A minibinder for an archaeal Suppressor of fused-like domain

A surface that mixes hydrocarbon with charge poses a double problem. Its nonpolar side chains need close-fitting cover, while any polar group that loses its water needs a new partner. The site considered here, on a Suppressor of fused-like domain-containing protein from a Candidatus Helarchaeota archaeon, has nonpolar residues on a helix and nearby strands, bordered by loops rich in charge. The binder is a helical minibinder of 69 residues. All structures and binding outcomes here are computed predictions, and none has been measured.

Target sequence: MGPLNGIILSIVDEKGPHPQFWYPNFASFAEIYNSAVKSFSIMIGEKTYREKSPRELTCFGILPFPDVKSIGFIHFFGTEDIRTPKKMEGDLPSTITLLFPESYRDEVCKKSPKLHQFLERESKDLWSSLQNDNSSSDILSEFYHKIEKYFDNL

Starting binder: MSARAIALLVLWLIAMGVSRRQILRVFARLDRANPEVFASPEGRREMRRRLRAKGHEDIYEAYIALRDA

In silico complex, binder last:
Amino acid sequence: MGPLNGIILSIVDEKGPHPQFWYPNFASFAEIYNSAVKSFSIMIGEKTYREKSPRELTCFGILPFPDVKSIGFIHFFGTEDIRTPKKMEGDLPSTITLLFPESYRDEVCKKSPKLHQFLERESKDLWSSLQNDNSSSDILSEFYHKIEKYFDNL
Amino acid sequence: MSARAIALLVLWLIAMGVSRRQILRVFARLDRANPEVFASPEGRREMRRRLRAKGHEDIYEAYIALRDA
Repeated sequence: MGPLNGIILSIVDEKGPHPQFWYPNFASFAEIYNSAVKSFSIMIGEKTYREKSPRELTCFGILPFPDVKSIGFIHFFGTEDIRTPKKMEGDLPSTITLLFPESYRDEVCKKSPKLHQFLERESKDLWSSLQNDNSSSDILSEFYHKIEKYFDNL
Repeated sequence: MSARAIALLVLWLIAMGVSRRQILRVFARLDRANPEVFASPEGRREMRRRLRAKGHEDIYEAYIALRDA
């Protein structure tokens, strides 16, 4: 059994935050939805498991998700270097949330800089593939196991 | 992030009941990551329009005043 309880990919649009993709079906839709909503709260500066960030804004955070018995690593993304502000559509606030068992708290915190780097490299291509491919469940499953393998080898 | 995305996130946090002070800090964090959006007349107009449409122009203008001071 690998280290992940699940992953959730979420957005905020005009109707608020909601999950777009998740793997596996590890919880009820209500629990997955509430977890997606909570993932965006990292922007209000809740630094439960992140101490002394050297920069005011980071692209990740760590939060407890007790309803799904997990500690969550949340990767927040979007273009940080918007060069042409006239292109004001298409982008949405997005998260990739990695849910680990609660007992993994210290290990997740220790490995978080490398997890962040991994997701920075992978998130753009992953999200693009999921939107353009009819086999989204296979893509998501492959990514899930890639994360598990990467995490275990850190 | 685009001006639209920034406004959508901030509006959601306001709807969740996040305090005015915390919303200003969120704006500051988003500004650091997306300074060109907050410097742009187009970006400012779009953010203001969306915040105004939901009755929150005042907190947007408070942030811009702090930024420009």

At the start, binder M1, A5 and L9 gather around target P93. Binder L8 lies against target D13 and E14, binder W12 against target P17 and V37, and binder L13 and V18 against target I44. Binder R4 and R50 form salt bridges with target E14. Every change is made in the binder, and each trial is compared with the reference, the best design up to that point.

Trial 1 makes A33P+L51F, and the predicted effect on binding is favorable. Binder A33, in a loop, touches target L57, whereas proline reaches target E56 as well. Its ring may both stiffen the loop and offer more surface. Position 51 has no steady target contact as leucine or phenylalanine. Elsewhere, binder W12 gains target F40, binder L9 loses target M43, and the binder's R50 salt bridge disappears. Neither change can be credited alone, and the pair becomes the reference.

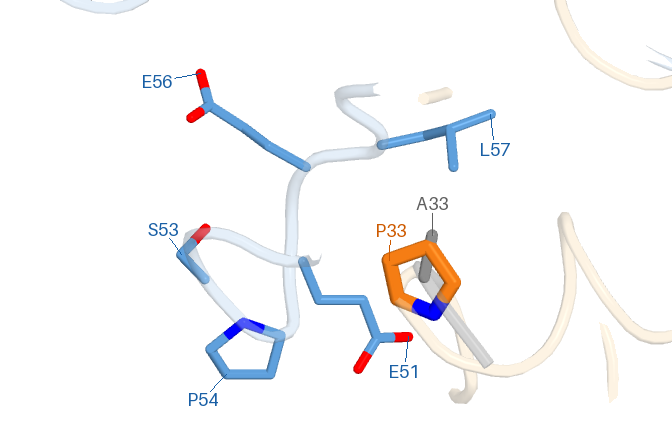
A33P near target P54, E56 and L57, with the old binder laid onto the new pose, the old side chain gray, the new one orange and target residues blue. Dashes in these pictures mark polar contacts in a single prediction; the text goes by what most predictions agree on, which may be fewer bonds.

In trial 2, upon W12Y+L13F in the first helix, the complex is predicted to form more readily. The smaller ring at position 12 keeps target P17 but gives up V37 and F40. At position 13, where leucine meets only target I44, phenylalanine spans F40, M43 and I44. A broad nonpolar face plausibly suits this patch of the target's helix, with the neighboring rings dividing the surface differently. Binder R29 also gains contacts with target M43 and the backbone of I42. Both changes are carried forward.

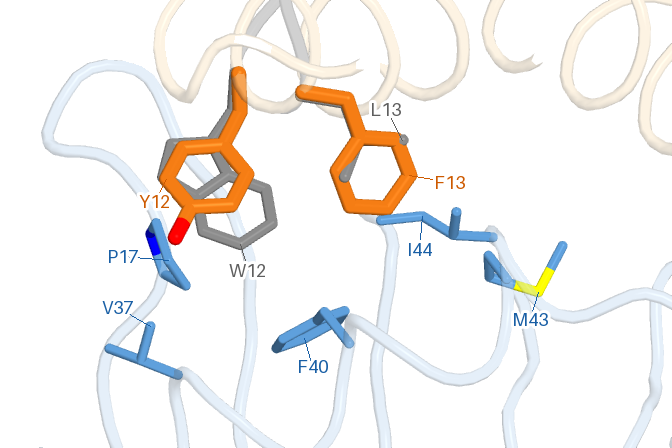
W12Y+L13F with target P17, V37, F40, M43 and I44.

Trial 3 introduces S2E+A5I, and the computed outcome against the reference is a large loss. In the reference, binder S2 touches target M88 and hydrogen bonds to target D91 through both backbone and side chain, while binder A5 fits against target D91, L92 and P93. The variant has no reliable pose, so its contacts are unknown. Glutamate might repel the aspartate, and isoleucine might crowd a space that suits a methyl group.

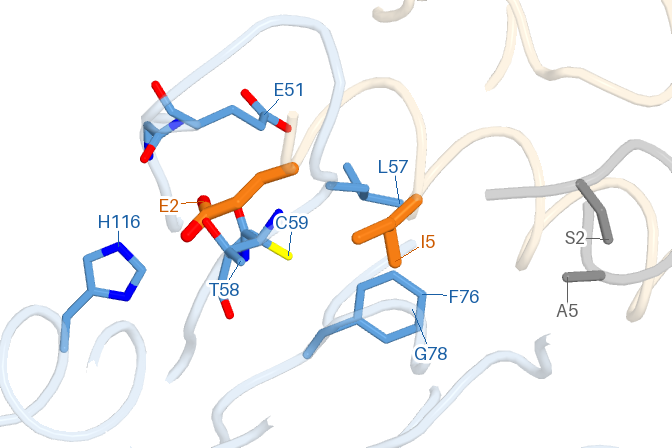
S2E+A5I laid onto the reference pose, with target residues including L57, C59, F76 and G78.

Trial 4 concerns S2L+R25T, and the predicted verdict is a severely impaired binder. Leucine at position 2 still touches target D91, but the serine's hydrogen bonds are gone. Binder M1 also loses target F76 and P93, and binder R4 loses its bond to the backbone of target E89. On the second helix, R25 only grazes target E46, and threonine makes no lasting contact. Both replacements of S2 remove a small hydrogen bond donor, which may help hold the binder's N-terminus, though neither is tested alone.

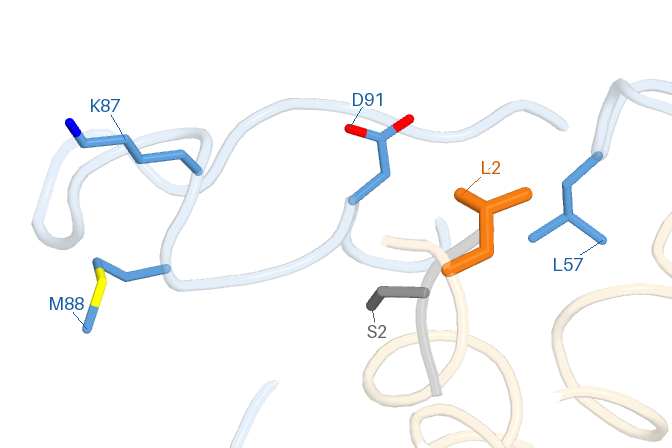
S2L with target L57, K87, M88 and D91.

If M1R+L8Y is built into the binder, as in trial 5, the target is expected to find it a much looser partner. Binder M1 normally lies among target L57, F76 and P93, a nonpolar setting likely to be inhospitable to arginine. Binder L8 rests on target D13 and E14, where tyrosine may be too bulky. No trustworthy pose emerges to distinguish these possibilities.

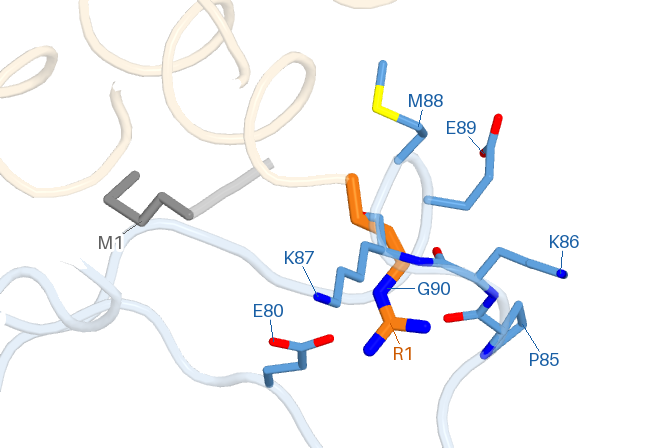
M1R laid onto the reference pose, with target residues including K86, K87, M88 and E89.

Trial 6 assesses F13Y, whose predicted binding is about on par with that of the reference. Tyrosine keeps the packing against target M43 and I44 and trades packing on F40 for a hydrogen bond to its backbone. Binder R32 gains target P54, while binder R29 loses the contacts it acquired in trial 2. The position appears to tolerate a hydroxyl without profiting from it, and phenylalanine stays.

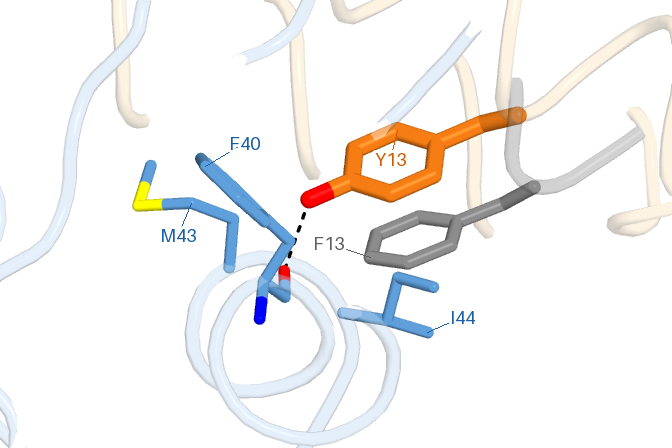
F13Y with target F40, M43 and I44.

Trial 7 makes V26S+N34Q, and the predicted effect is strongly unfavorable. Binder V26, on the second helix, lightly brushes target M43 and I44, and binder N34, in the following loop, brushes target L57. The variant cannot be placed with confidence, and such faint contacts hardly explain the loss. Serine may leave a polar gap beside the nonpolar patch, or the changes may disturb the binder's own shape.

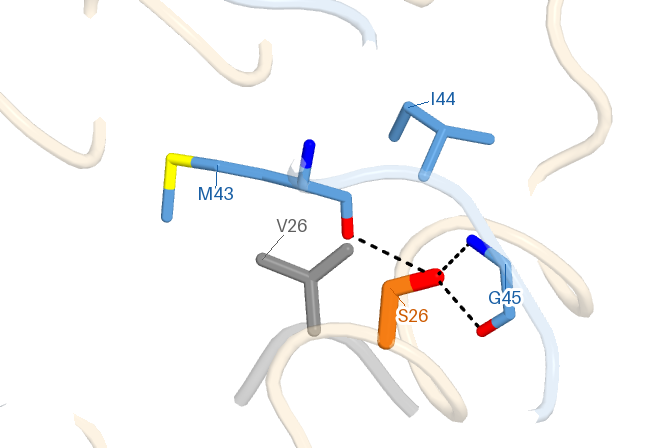
V26S with target M43, I44 and G45.

In trial 8, upon L24F, the complex is predicted to form more readily. Neither side chain at this second-helix position holds a contact with the target. Its neighbor, binder R25, does gain a hydrogen bond to the backbone of target I44. The effect therefore seems indirect, perhaps arising from a small adjustment in how the helix sits. L24F joins the reference.

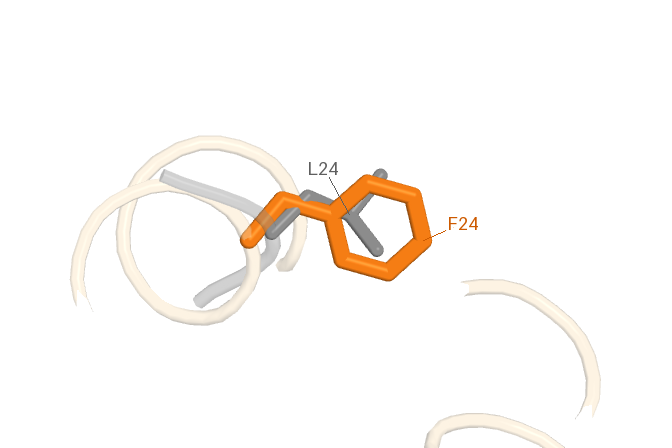
L24F, with no target residue close enough to be drawn.

Trial 9 introduces I23V+V26I, and the computed outcome is a large loss. Position 23 stays out of steady contact with the target. Binder V26 now packs against target I44, but isoleucine loses that contact and merely skims M43. The bond from binder R25 to target I44 also goes, as do the side-chain bond from binder S2 and the packing of binder A5 on target D91. Even changes of a single carbon atom each may be enough to upset the seating of the helices.

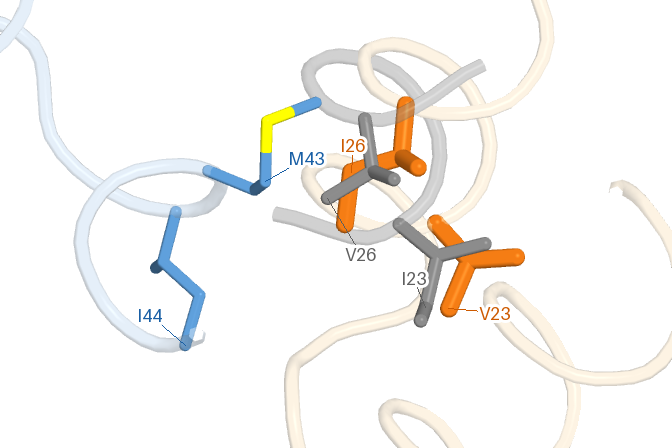
I23V+V26I with target M43 and I44.

Trial 10 concerns F13L+R50L, and the predicted verdict is a severely impaired binder. Leucine, restored at position 13, scarcely reaches target I44, where phenylalanine covers F40, M43 and I44. On the fourth helix, binder R50 has only a glancing contact with target M88, and leucine has no steady one. The uncovered patch is the likelier cause, consistent with trial 2, although the second change prevents a firm assignment.

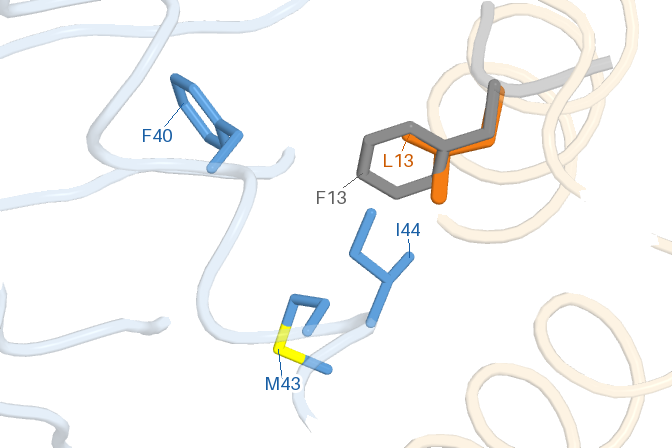
F13L with target F40, M43 and I44.

If L8R+P33A is built into the binder, as in trial 11, the target is expected to find it a much looser partner. Arginine at position 8 keeps the leucine's contacts with target D13 and E14 and forms a salt bridge with E14, but binder R4 loses its own bridge to that residue. An ion pair is thus exchanged rather than added. Alanine at position 33 keeps target E56 and L57 but loses the proline's contact with R55, and the bond from binder R25 to target I44 disappears.

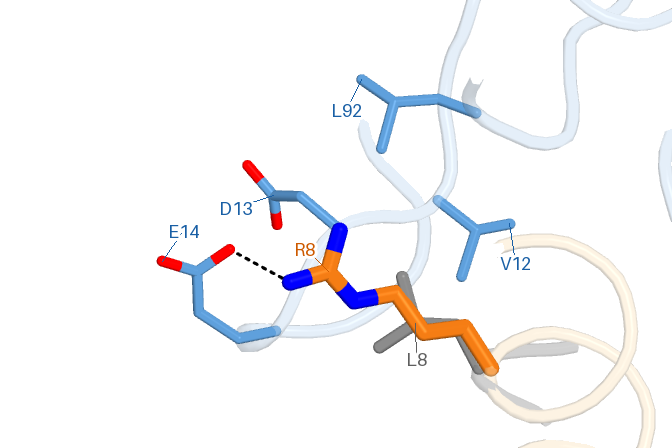
L8R with target V12, D13, E14 and L92.

Trial 12 assesses R32P, whose predicted binding is far weaker than that of the reference. Binder R32 lies against target P54 at the end of the second helix. The variant has no dependable pose. Proline lacks an amide hydrogen and restricts the backbone, so it may distort this last helical turn in addition to removing the arginine's reach. A residue that is accommodated in the loop at position 33 need not suit the helix just before it.

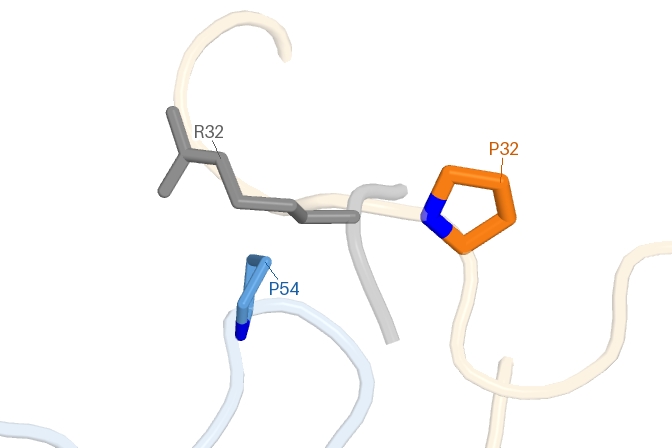
R32P laid onto the reference pose, with target P54.

Trial 13 makes V18W+E46L, and the predicted effect is strongly unfavorable. Tryptophan, in the loop after the first helix, meets target I44 just as valine does, so its bulk finds no new partner. The binder's E46, on the fourth helix, touches target M88, a contact that leucine fails to keep. The pose shifts, and the hydrogen bonds from binder S2 to target D91 and from binder R25 to target I44 are lost. The added nonpolar surface seems to come at the expense of fit.

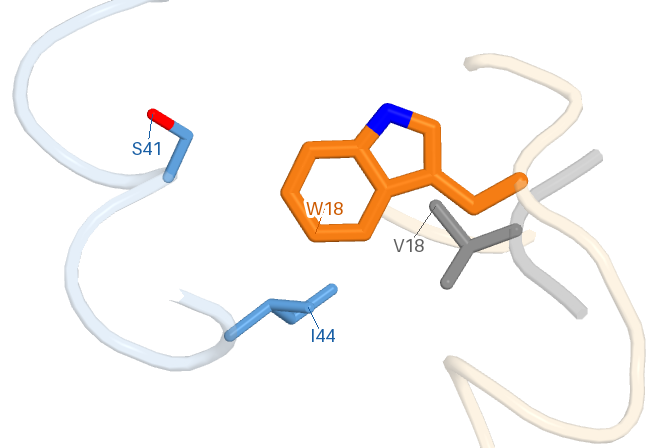
V18W with target S41 and I44.

In trial 14, upon R4L, the complex is predicted to form far less readily. Binder R4, early in the first helix, makes a salt bridge with target E14, lies along target E89 and hydrogen bonds to its backbone. Leucine can supply neither the charge nor the hydrogen bond, and the variant finds no well-defined pose. Because the change stands alone, it gives direct support to the inference that this arginine anchors the binder between the target's acidic loops.

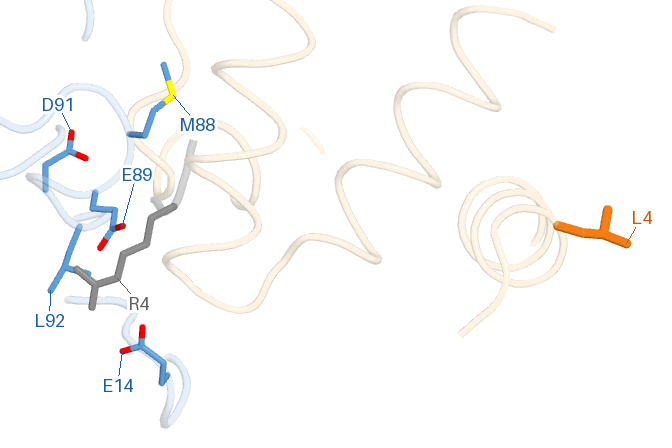
R4L laid onto the reference pose, with target E14, M88, E89, D91 and L92.

Trial 15 introduces L8R+E42S, and the computed outcome is a large loss. Arginine at position 8 now lies against target V12 and D13, giving up the leucine's contact with E14 and forming no salt bridge. Position 42, on the fourth helix, has no steady target contact before or after. As in trial 11, binder R4 loses its bridge to target E14. The recurrence suggests that a second arginine one helical turn away disturbs R4, whether or not it takes over the carboxylate.

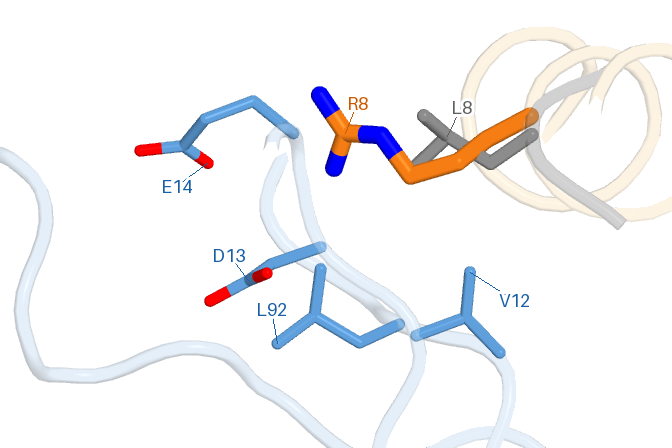
L8R with target V12, D13, E14 and L92.

Trial 16 concerns R29L+R50N, and the predicted verdict is a severely impaired binder. From the second helix, binder R29 packs against target M43 and hydrogen bonds to target T48 and the backbone of M43 and G45. Leucine touches target M43 and L57 but makes none of these bonds. Asparagine at position 50 loses the faint contact with target M88, and binder S2 loses its side-chain bond to target D91. Nonpolar contact probably cannot replace the arginine's hydrogen bonds, although the change at position 50 may contribute.

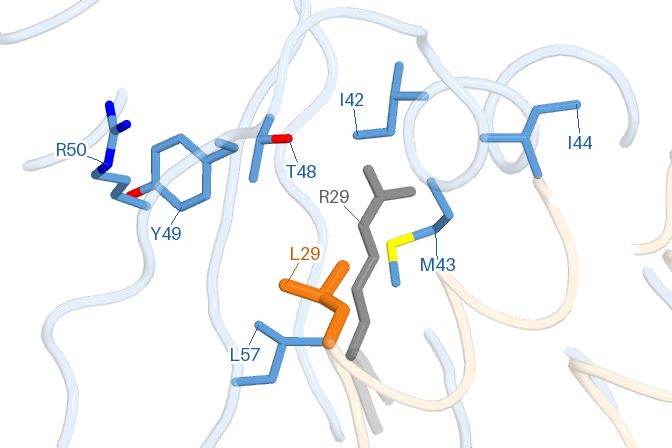
R29L with target residues including M43, I44, T48 and L57.

If F13W is built into the binder, as in trial 17, the target is expected to find it a much looser partner. Tryptophan meets the same target F40, M43 and I44 as phenylalanine, but the pose shifts. Binder S2 trades its bonds to target D91 for a backbone-to-backbone one, and binder A5 leaves D91. New contacts from binder R4 to the backbone of target K87 and from binder L9 to target V12 do not compensate. The double ring appears too large for a place that accepts phenylalanine or tyrosine.

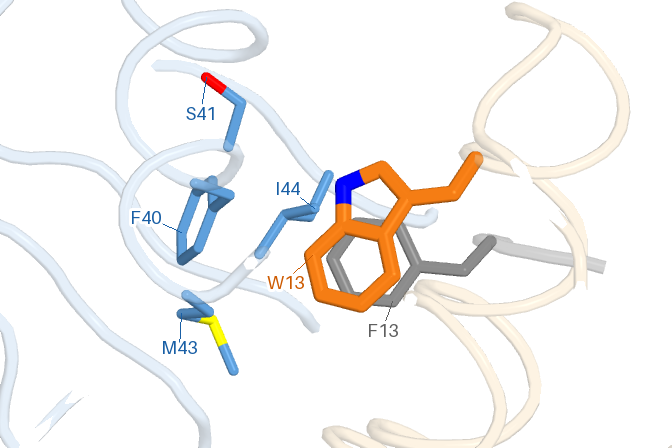
F13W with target F40, S41, M43 and I44.

The best design is the reference established in trial 8, which carries W12Y+L13F+L24F+A33P+L51F. It is predicted to bind far better than the starting design, and its interface is modelled with confidence.

Final binder: MSARAIALLVLYFIAMGVSRRQIFRVFARLDRPNPEVFASPEGRREMRRRFRAKGHEDIYEAYIALRDA

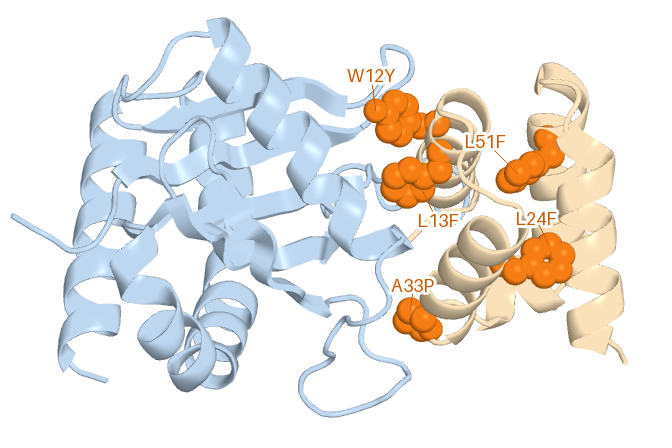
The whole final complex, with the target pale blue, the binder pale orange and the side chains that differ from the start as orange spheres.

The predictions favor a binder that covers the target's F40, M43 and I44 with a single aromatic ring, phenylalanine or tyrosine at position 13, supported by valines at 18 and 26. Binder M1, A5 and L9 provide nonpolar cover around target P93. The best design also sets Y12 against target P17 and P33 against target R55, E56 and L57, though neither is tested alone. Phenylalanine at 24 is favored without touching the target.

Around this packing, the predictions favor precisely placed polar groups: arginine at 4 for target E14 and E89, serine at 2 for target D91, and arginines at 25 and 29 for the target's backbone from M43 to G45 and for its E46 and T48. Only R4 among these is isolated by a single change. The clearest things to avoid are leucine at 4, tryptophan at 13 and proline at 32. Paired changes also argue against arginine at 8, bulk at 5 or 18, and replacing S2 or R29 with a residue that cannot donate their hydrogen bonds.